Fitting a nanobody to a greasy, charge-edged helical face

How does a small binder grip a surface that is oily in the middle and charged around the edge? Greasy side chains want greasy partners and no stranded charge, while the charged rim rewards opposite charges. The target is the DUF4351 domain-containing protein from Cylindrospermopsis raciborskii, and the sequence used may be one domain of it.

Target sequence: KNAIAFFSWIRDRFVKKAIAMVIRQLTRRLGELSEQRLGQIRQLSVPQLEALAESLLDFRQISDLEAWLK

The binder is a nanobody, a single antibody domain that makes most of its contacts through three loops, CDR1, CDR2 and CDR3.

Starting nanobody: QVQLQESGGGLVQAGGSLRLSCTTSGLTSSILALSWFRQAPGEEREFVGAISWETGRTDYADSVKGRFTISRDNAKNTFYLQMNSLKTEDTAVYYCAAEAPSERSPFRLAMYWGQGTQVTVSS

A model of the two together, with the target as the first chain:
């Protein structure tokens, strides 16, 4: 019980830091993001975050992110 | 890469004490948690305890609470398992493990393992 909770807590903190880094990269390339977009990004799975991290290298404008998200 | 090496194992009488060391090397600034596991012959590897690198939060298996303590030596990248009031049931190979970012993806964690050190508690 405690071991599962301990390691889950570690992984959750790690993923939150990874999400923050992706958001920082997007902000640098595209400018400030809306709360709606931030919320969408925070809910992505790890495979989706990996894919976004690769795709964002080609983003030029906010609409590229919007299309990627939907 | 994170590399781990245990030391300090040996033979000890029941009721005695022993301190194990785990020395970490490589990309040690990325470690998020260190844990100890043990495995007796014919049994599955069993969680003993863990410590969070960032917060110092600890957790222990019920079978060792109050007898075992995990600590860190900030100056040497060395972690310890202090084992007191040892019982014959504590006989096992003890492994340290570190949770740190995977080499395959910066978004995933992996568990890195030492080679193990034998602890034998005689009656």
């Amino acid at each position: 019980k405690n071991a599962i909770a301990f390691f889950s807590w570690i992984r959750d903190r790690f993923v939150k830091k990874a999400i923050a880094m992706v958001i920082r990269q997007l902000t640098r390339r595209l400018g400030e993001l809306s709360e709606q977009r931030l919320g969408q990004i925070r809910q992505l799975s790890v495979p989706q975050l990996e894919a976004l991290a690769e795709s964002l290298l080609d983003f030029r404008q906010i609409s590229d992110l919007e299309a990627w998200l939907k | 890469q994170v590399q781990l090496q245990e030391s300090g194992g040996g033979l000890v009488q029941a009721g005695g004490s022993l301190r194990l060391s785990c020395t970490t090397s490589g990309l040690t600034s990325s470690i998020l948690a260190l844990s100890w596991f043990r495995q007796a012959p014919g049994e599955e590897r069993e969680f003993v305890g863990a410590i969070s690198w960032e917060t110092g939060r600890t957790d222990y298996a019920d079978s060792v609470k109050g007898r075992f303590t995990i600590s860190r030596d900030n100056a040497k990248n060395t972690f310890y398992l202090q084992m007191n009031s040892l019982k014959t049931e504590d006989t096992a190979v003890y492994y340290c493990a570190a949770e740190a970012p995977s080499e395959r993806s910066p978004f995933r964690l992996a568990m890195y393992w030492g080679q193990g050190t034998q602890v034998t508690v005689s009656s």

Residues are numbered sequentially along each chain. The target's site is mostly helical. F6, F7, W9, I10 and F14 form an aromatic and greasy stretch, with the basic residues R11, R13 and K17 close by. A18, V22, L49 and A53 make a second greasy patch, beside the acidic E50. In the starting design, the binder's F107 packs against that second patch, R108 pairs with E50, and E54 pairs with R13 and K17.

Every structure here is a computer prediction, and every verdict on binding is inferred from such predictions; nothing was measured in a laboratory. Each variant below is compared with the best design so far.

What happens if CDR2 becomes more polar but loses a charge, through I51->S and E54->Q? I51 only grazes the target's F6, while E54 forms a salt bridge with R13 and K17.

Result: The modelled interface neither improves nor deteriorates, so the best design so far stays. S51 still grazes F6, and Q54 is left with only slight contact with R13 and K17. Losing a salt bridge would normally be expected to cost something, and the contacts do not show why it doesn't here.

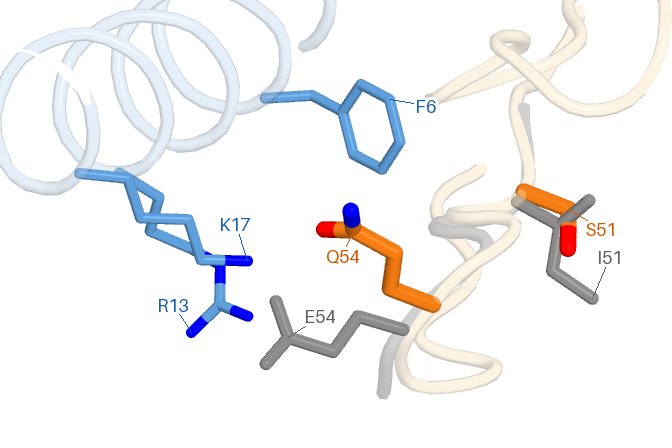
Close-up of I51->S and E54->Q, with the old side chains gray, the new ones orange and the target's F6, R13 and K17 blue. These views use one predicted model apiece and draw its polar contacts as dashes; only those that persist from model to model count as bonds in the text.

Can more grease help against the aromatic stretch? This variant carries S35->I in CDR1 and S52->L in CDR2. S35 lies at the edge of the target's F7, and S52 packs against F6 and W9.

Result: The variant is predicted to bind more weakly and is set aside. I35 now packs on F7, and L52 adds I10 to its contacts, but the binder's A33 loses I10 and T55 loses W9. The added bulk may be disturbing its neighbours.

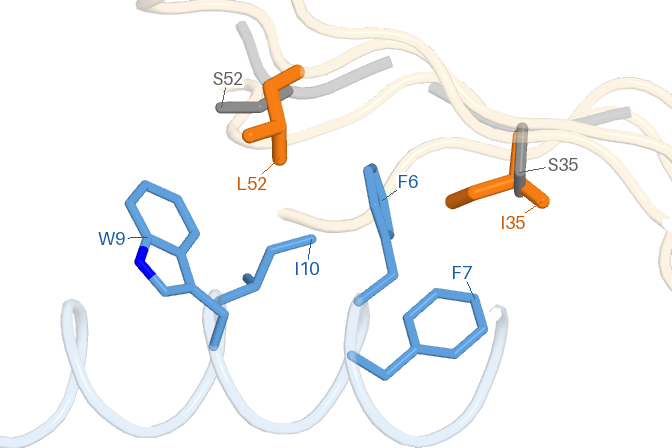
Close-up of S35->I and S52->L near the target's F6, F7, W9 and I10.

Does it matter how long an acid is in CDR3? Here E99->D comes with P106->A. E99 makes slight contact with the target's F7 and I10, and P106 does the same with F14.

Result: The modelled interaction holds level, and the best design so far is kept. D99 packs on F7, and A106 still just reaches F14. Since the acid keeps its charge, the chemistry facing the greasy residues has probably changed little.

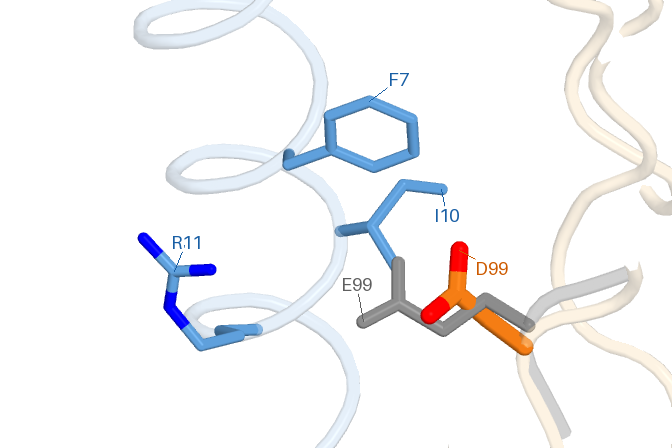
Close-up of E99->D near the target's F7, I10 and R11.

What if two acids give way to greasy side chains, with D59->I in CDR2 and E99->L in CDR3? D59 hydrogen-bonds to the target's N2 and packs on N2 and F6; E99 has only slight contact with F7 and I10.

Result: The modelled interface improves, and this variant becomes the best design so far. I59 keeps its packing on N2 and F6 without the hydrogen bond, and L99 packs on F7 and I10. S105 gains packing on E50, although A33 and T55 lose some contacts. Greasy side chains probably suit these aromatic neighbours better than acids do, but the variant cannot divide the credit between the two mutations.

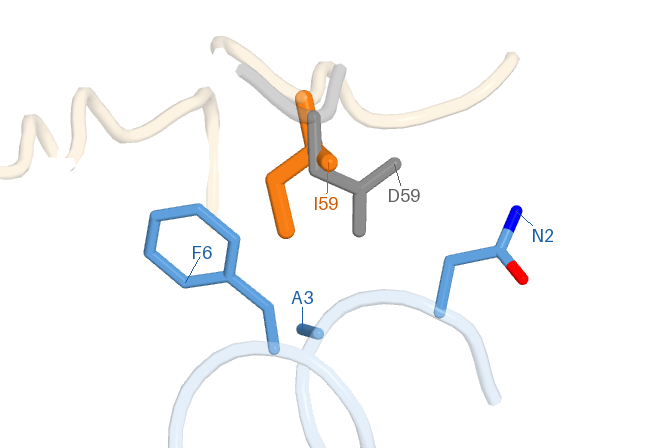
Close-up of D59->I near the target's N2, A3 and F6.

Can CDR3 accept a more flexible greasy chain and an uncharged polar one? The mutations are L99->M and R108->Q. L99 packs on the target's F7 and I10, while R108 packs on V46 and forms a salt bridge with E50.

Result: The modelled interaction gets weaker, and the variant is dropped. M99 keeps both of its contacts, but Q108 has only slight contact with F14 and E50, and S105 no longer packs on E50. The lost charge pair is a likely cause, though the mutations were not tested apart.

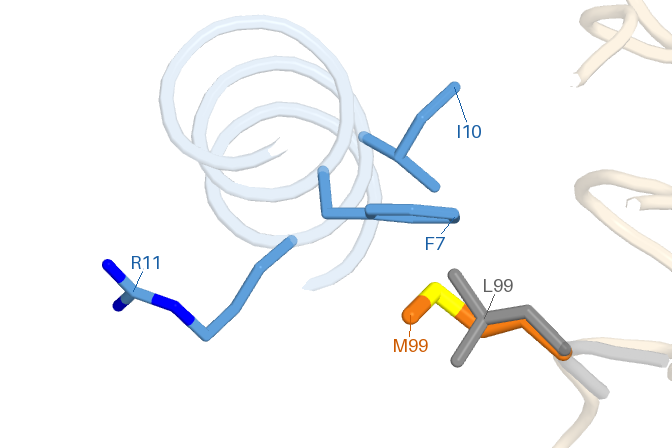
Close-up of L99->M near the target's F7, I10 and R11.

Could CDR2 offer the target's basic rim another acid? S52->D is paired with M111->L in CDR3. S52 now packs on F6 alone, and M111 lightly touches F7.

Result: There is no clear change in predicted binding, so nothing is carried forward. D52 packs on F6 and I10 and forms a salt bridge with R13, and E54 packs on R13 as well. Against that, L111 has no steady contact, L99 loses I10 and S105 loses its packing on E50. Gains and losses may cancel.

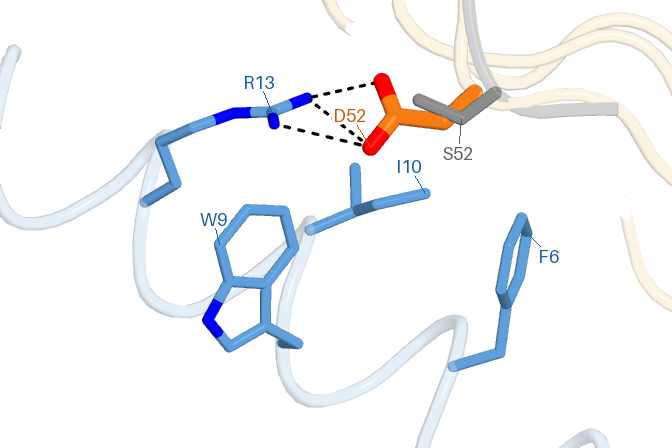
Close-up of S52->D near the target's F6, W9, I10 and R13.

What does the same acid do beside a smaller CDR1 residue? This variant combines S52->D with L32->A. S52 packs on the target's F6, and L32 packs on I10 and F14.

Result: The variant is predicted to bind more tightly and becomes the best design so far. D52 again forms a salt bridge with R13 and packs on F6 and I10, while A32 has only slight contact with I10 and R13. E54 now packs on R13, L99 packs on R11, and the backbone of L109 hydrogen-bonds to R11. An acid beside basic R13 is a plausible help, yet S52->D brought no gain in its earlier pairing, so the partner mutation may matter too.

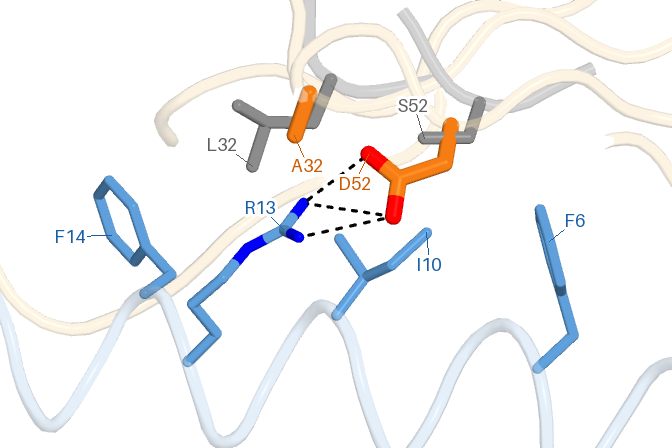
Close-up of L32->A and S52->D near the target's F6, I10, R13 and F14.

Is the acid at 54 needed, and can F107 carry a hydroxyl? The mutations are E54->G in CDR2 and F107->Y in CDR3. E54 packs on the target's R13 and forms a salt bridge with R13 and K17; F107 packs on A18, V22, L49, E50 and A53.

Result: The modelled interface deteriorates, and the best design so far stands. Y107 keeps every packing contact, but G54 merely grazes R13, and S105 stops packing on E50. Losing the negative charge near two basic residues may explain the drop, though the new hydroxyl cannot be ruled out.

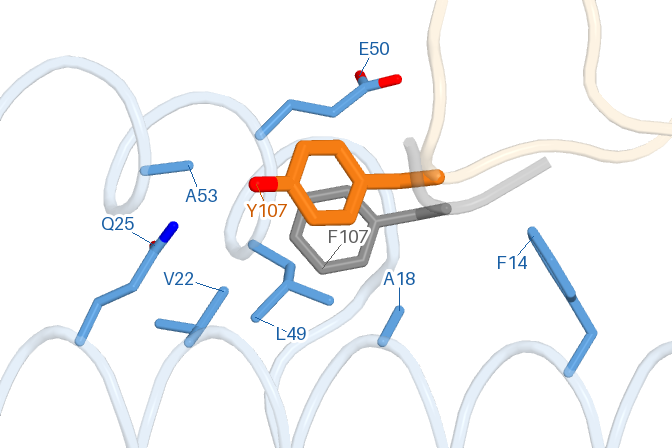
Close-up of F107->Y near the target's F14, A18, V22, Q25, L49, E50 and A53.

Can acids sit at both A32 in CDR1 and I59 in CDR2? The mutations are A32->D and I59->D. A32 has slight contact with the target's I10 and R13, and I59 packs on N2 and F6.

Result: The modelled interaction gets weaker, and neither mutation is kept. D32 lies near I10, R13 and F14 without forming a salt bridge, D59 packs on F6 only, and S105 loses its packing on E50. Charge placed against greasy residues is a likely cost, at one position or both.

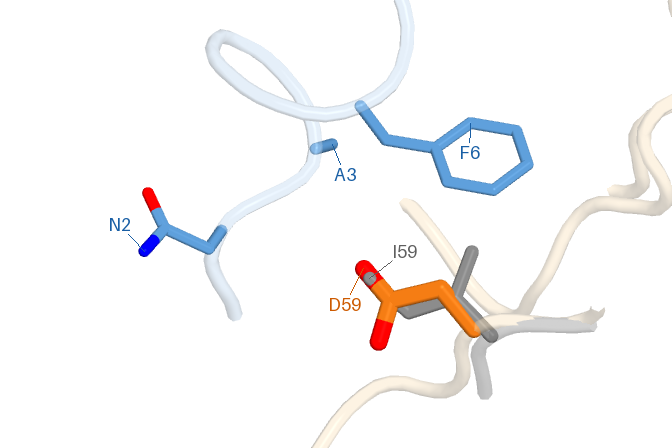
Close-up of I59->D near the target's N2, A3 and F6.

Would other ring-bearing side chains serve at 54 and 107? This variant carries E54->W and F107->H. E54 packs on the target's R13 and pairs with R13 and K17, while F107 fills the patch formed by A18, V22, L49, E50 and A53.

Result: The variant is predicted to bind far more weakly and is rejected. W54 still packs on R13, but the salt bridge is gone. H107 packs on A18, L49 and E50, and its backbone hydrogen-bonds to E50, yet V22 and A53 are lost, as is the salt bridge between R108 and E50. Histidine is more polar than phenylalanine, which probably suits this greasy patch less well.

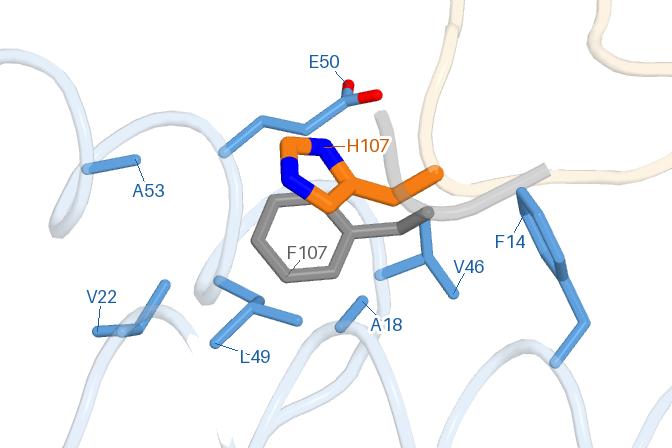
Close-up of F107->H near the target's F14, A18, V22, V46, L49, E50 and A53.

Is there room for larger polar groups at A33->E in CDR1 and S105->N in CDR3? A33 has slight contact with the target's F7 and I10; S105 hydrogen-bonds to E50 and packs on it.

Result: The modelled interaction gets much weaker, and the best design so far remains. The prediction does not settle on a trustworthy arrangement, so the new contacts cannot be read. A bulky acid facing F7 and I10 is one likely problem.

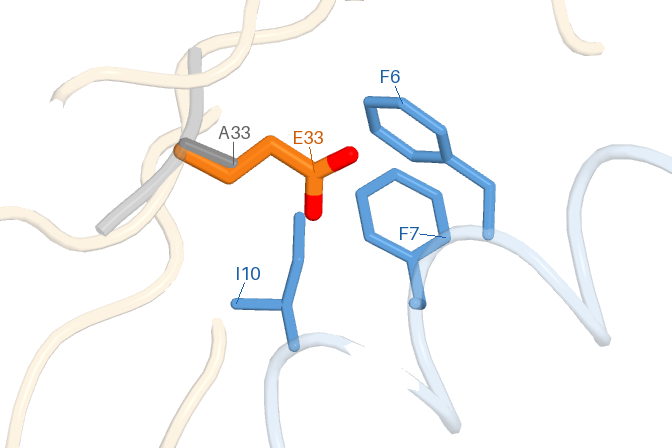
Close-up of A33->E near the target's F6, F7 and I10, with the variant laid onto the earlier design's pose.

Do extra aromatic rings help? R57->Y is in CDR2 and P101->F in CDR3. R57 lightly touches the target's F6 and W9, and P101 packs on F14.

Result: The modelled interface deteriorates badly, and the variant goes no further. Y57 packs on F6 and F101 still packs on F14, but A50 loses F7, I59 loses N2 and S105 loses its packing on E50. The larger rings may be pushing neighbouring contacts out of place.

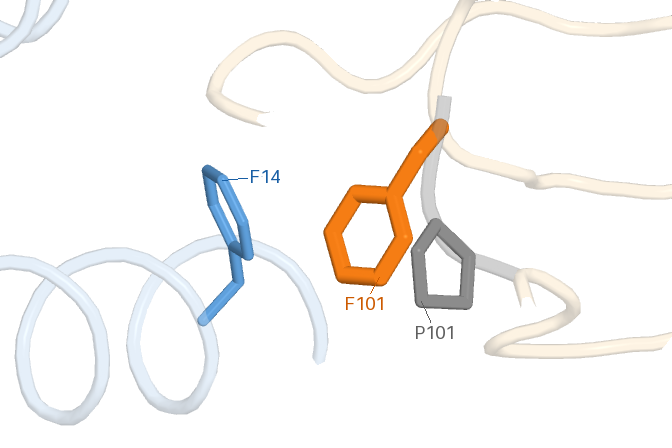
Close-up of P101->F near the target's F14.

What if an acid replaces grease in CDR3? L109->E is joined by I51->M in CDR2. L109 packs on the target's I10, R11 and F14, and its backbone hydrogen-bonds to R11; I51 grazes F6.

Result: The variant is predicted to bind far more weakly, and the best design so far is unchanged. M51 still grazes F6, but E109 packs only on F14, and the backbone hydrogen bond disappears. An acid is probably a poor match for greasy I10 and F14.

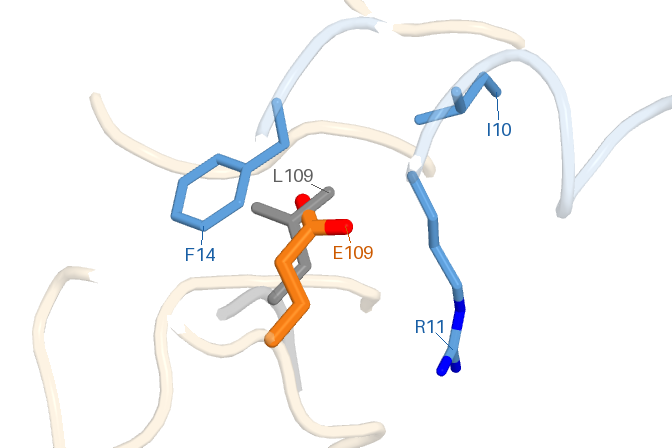
Close-up of L109->E near the target's I10, R11 and F14.

Can mutations away from the target matter? S102->D and E103->P both lie in CDR3, where neither original residue has a steady contact with the target.

Result: The modelled interface improves, and this variant becomes the best design so far. D102 and P103 make no steady contact either, so the contacts do not explain the gain. Proline restricts the backbone, so a change in the loop's own preferences is possible.

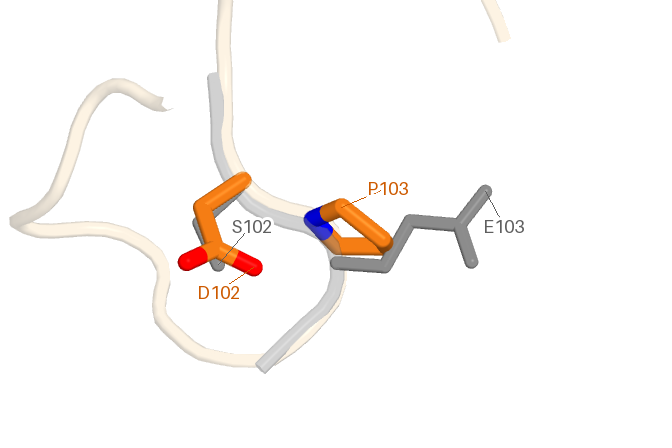
Close-up of S102->D and E103->P, where no target residue is close enough to be drawn.

Can CDR3 hold aromatic rings at S105->Y and L109->F? S105 hydrogen-bonds to the target's E50 and packs on it. L109 packs on R11 and F14, and its backbone hydrogen-bonds to R11.

Result: The modelled interaction gets much weaker, and both mutations are discarded. F109 packs on I10, R11 and F14, but Y105 only grazes E50, and both hydrogen bonds are lost. L99 also loses I10, and M111 loses F7. The extra size probably does not fit here.

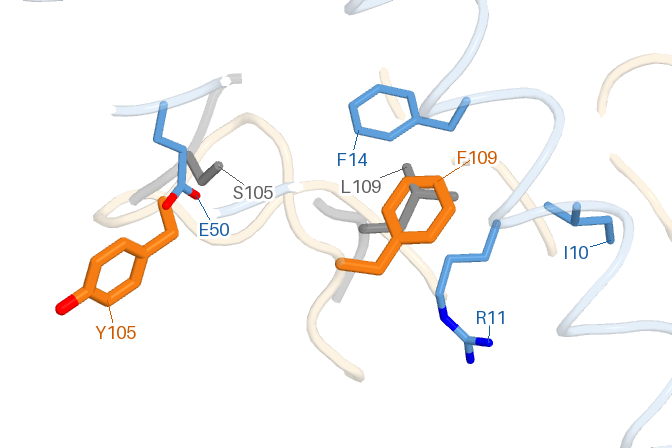
Close-up of S105->Y and L109->F near the target's I10, R11, F14 and E50.

What if grease and charge trade places, with D52->L in CDR2 and F107->D in CDR3? D52 packs on the target's F6 and I10 and pairs with R13; F107 packs on A18, V22, L49, E50 and A53.

Result: The variant is predicted to bind far more weakly and is not adopted. No reliable arrangement emerges, so its contacts cannot be read. An acid facing the greasy patch, close to acidic E50, is a likely fault.

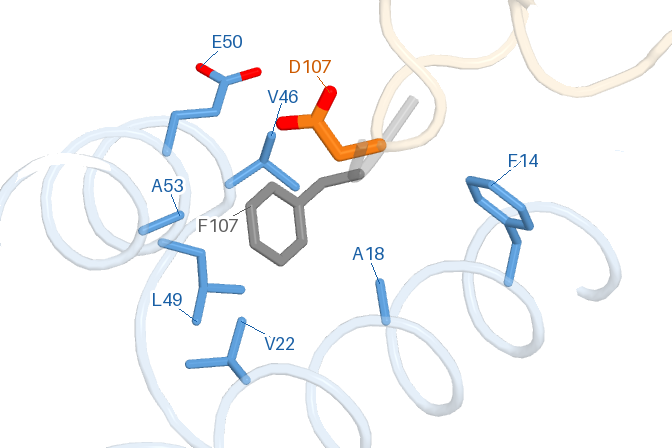
Close-up of F107->D near the target's F14, A18, V22, V46, L49, E50 and A53, with the variant laid onto the earlier design's pose.

The overall best is therefore the variant that added S102->D and E103->P. It also carries D59->I, E99->L, L32->A and S52->D, and is predicted to bind far more tightly than the starting design.

Best design: QVQLQESGGGLVQAGGSLRLSCTTSGLTSSIAALSWFRQAPGEEREFVGAIDWETGRTIYADSVKGRFTISRDNAKNTFYLQMNSLKTEDTAVYYCAALAPDPRSPFRLAMYWGQGTQVTVSS

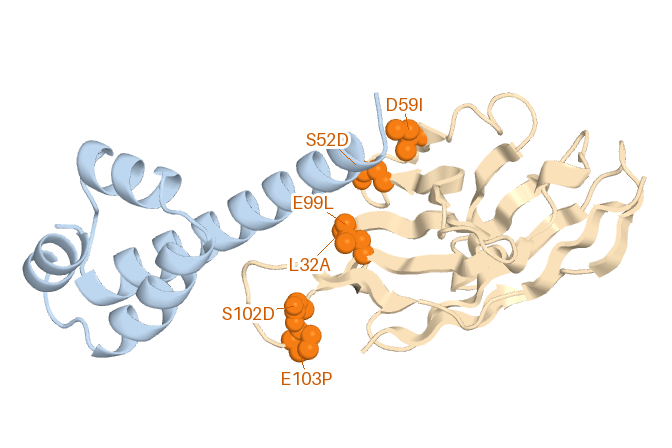
The whole final complex, with the target pale blue, the binder pale orange and the side chains that differ from the start shown as orange spheres.

What does this target want from a binder? The predictions favor a large, greasy aromatic at 107, against A18, V22, L49 and A53: Y, H and D all came with losses there, though always alongside another mutation. They favor leucine at 109, where E and F both came with large losses, and greasy residues at 59 and 99, facing F6 and I10.

Around the rim, they favor D52 beside R13 and R108 beside E50. E54 also pairs with R13 and K17, but the evidence for it is mixed: Q made no difference in an early design, while G and W were tested only together with changes at F107. Small S105 suits E50 better than N or Y in the variants tried, and compact A33 and P101 also look worth keeping.

The things to avoid are acids against the greasy surface, bulk where the fit is close, and the loss of charge pairs at the rim. Because mutations were made in pairs, these are leanings rather than proven single effects. The gain at 102 and 103 is a reminder that residues without target contacts can also matter to the prediction.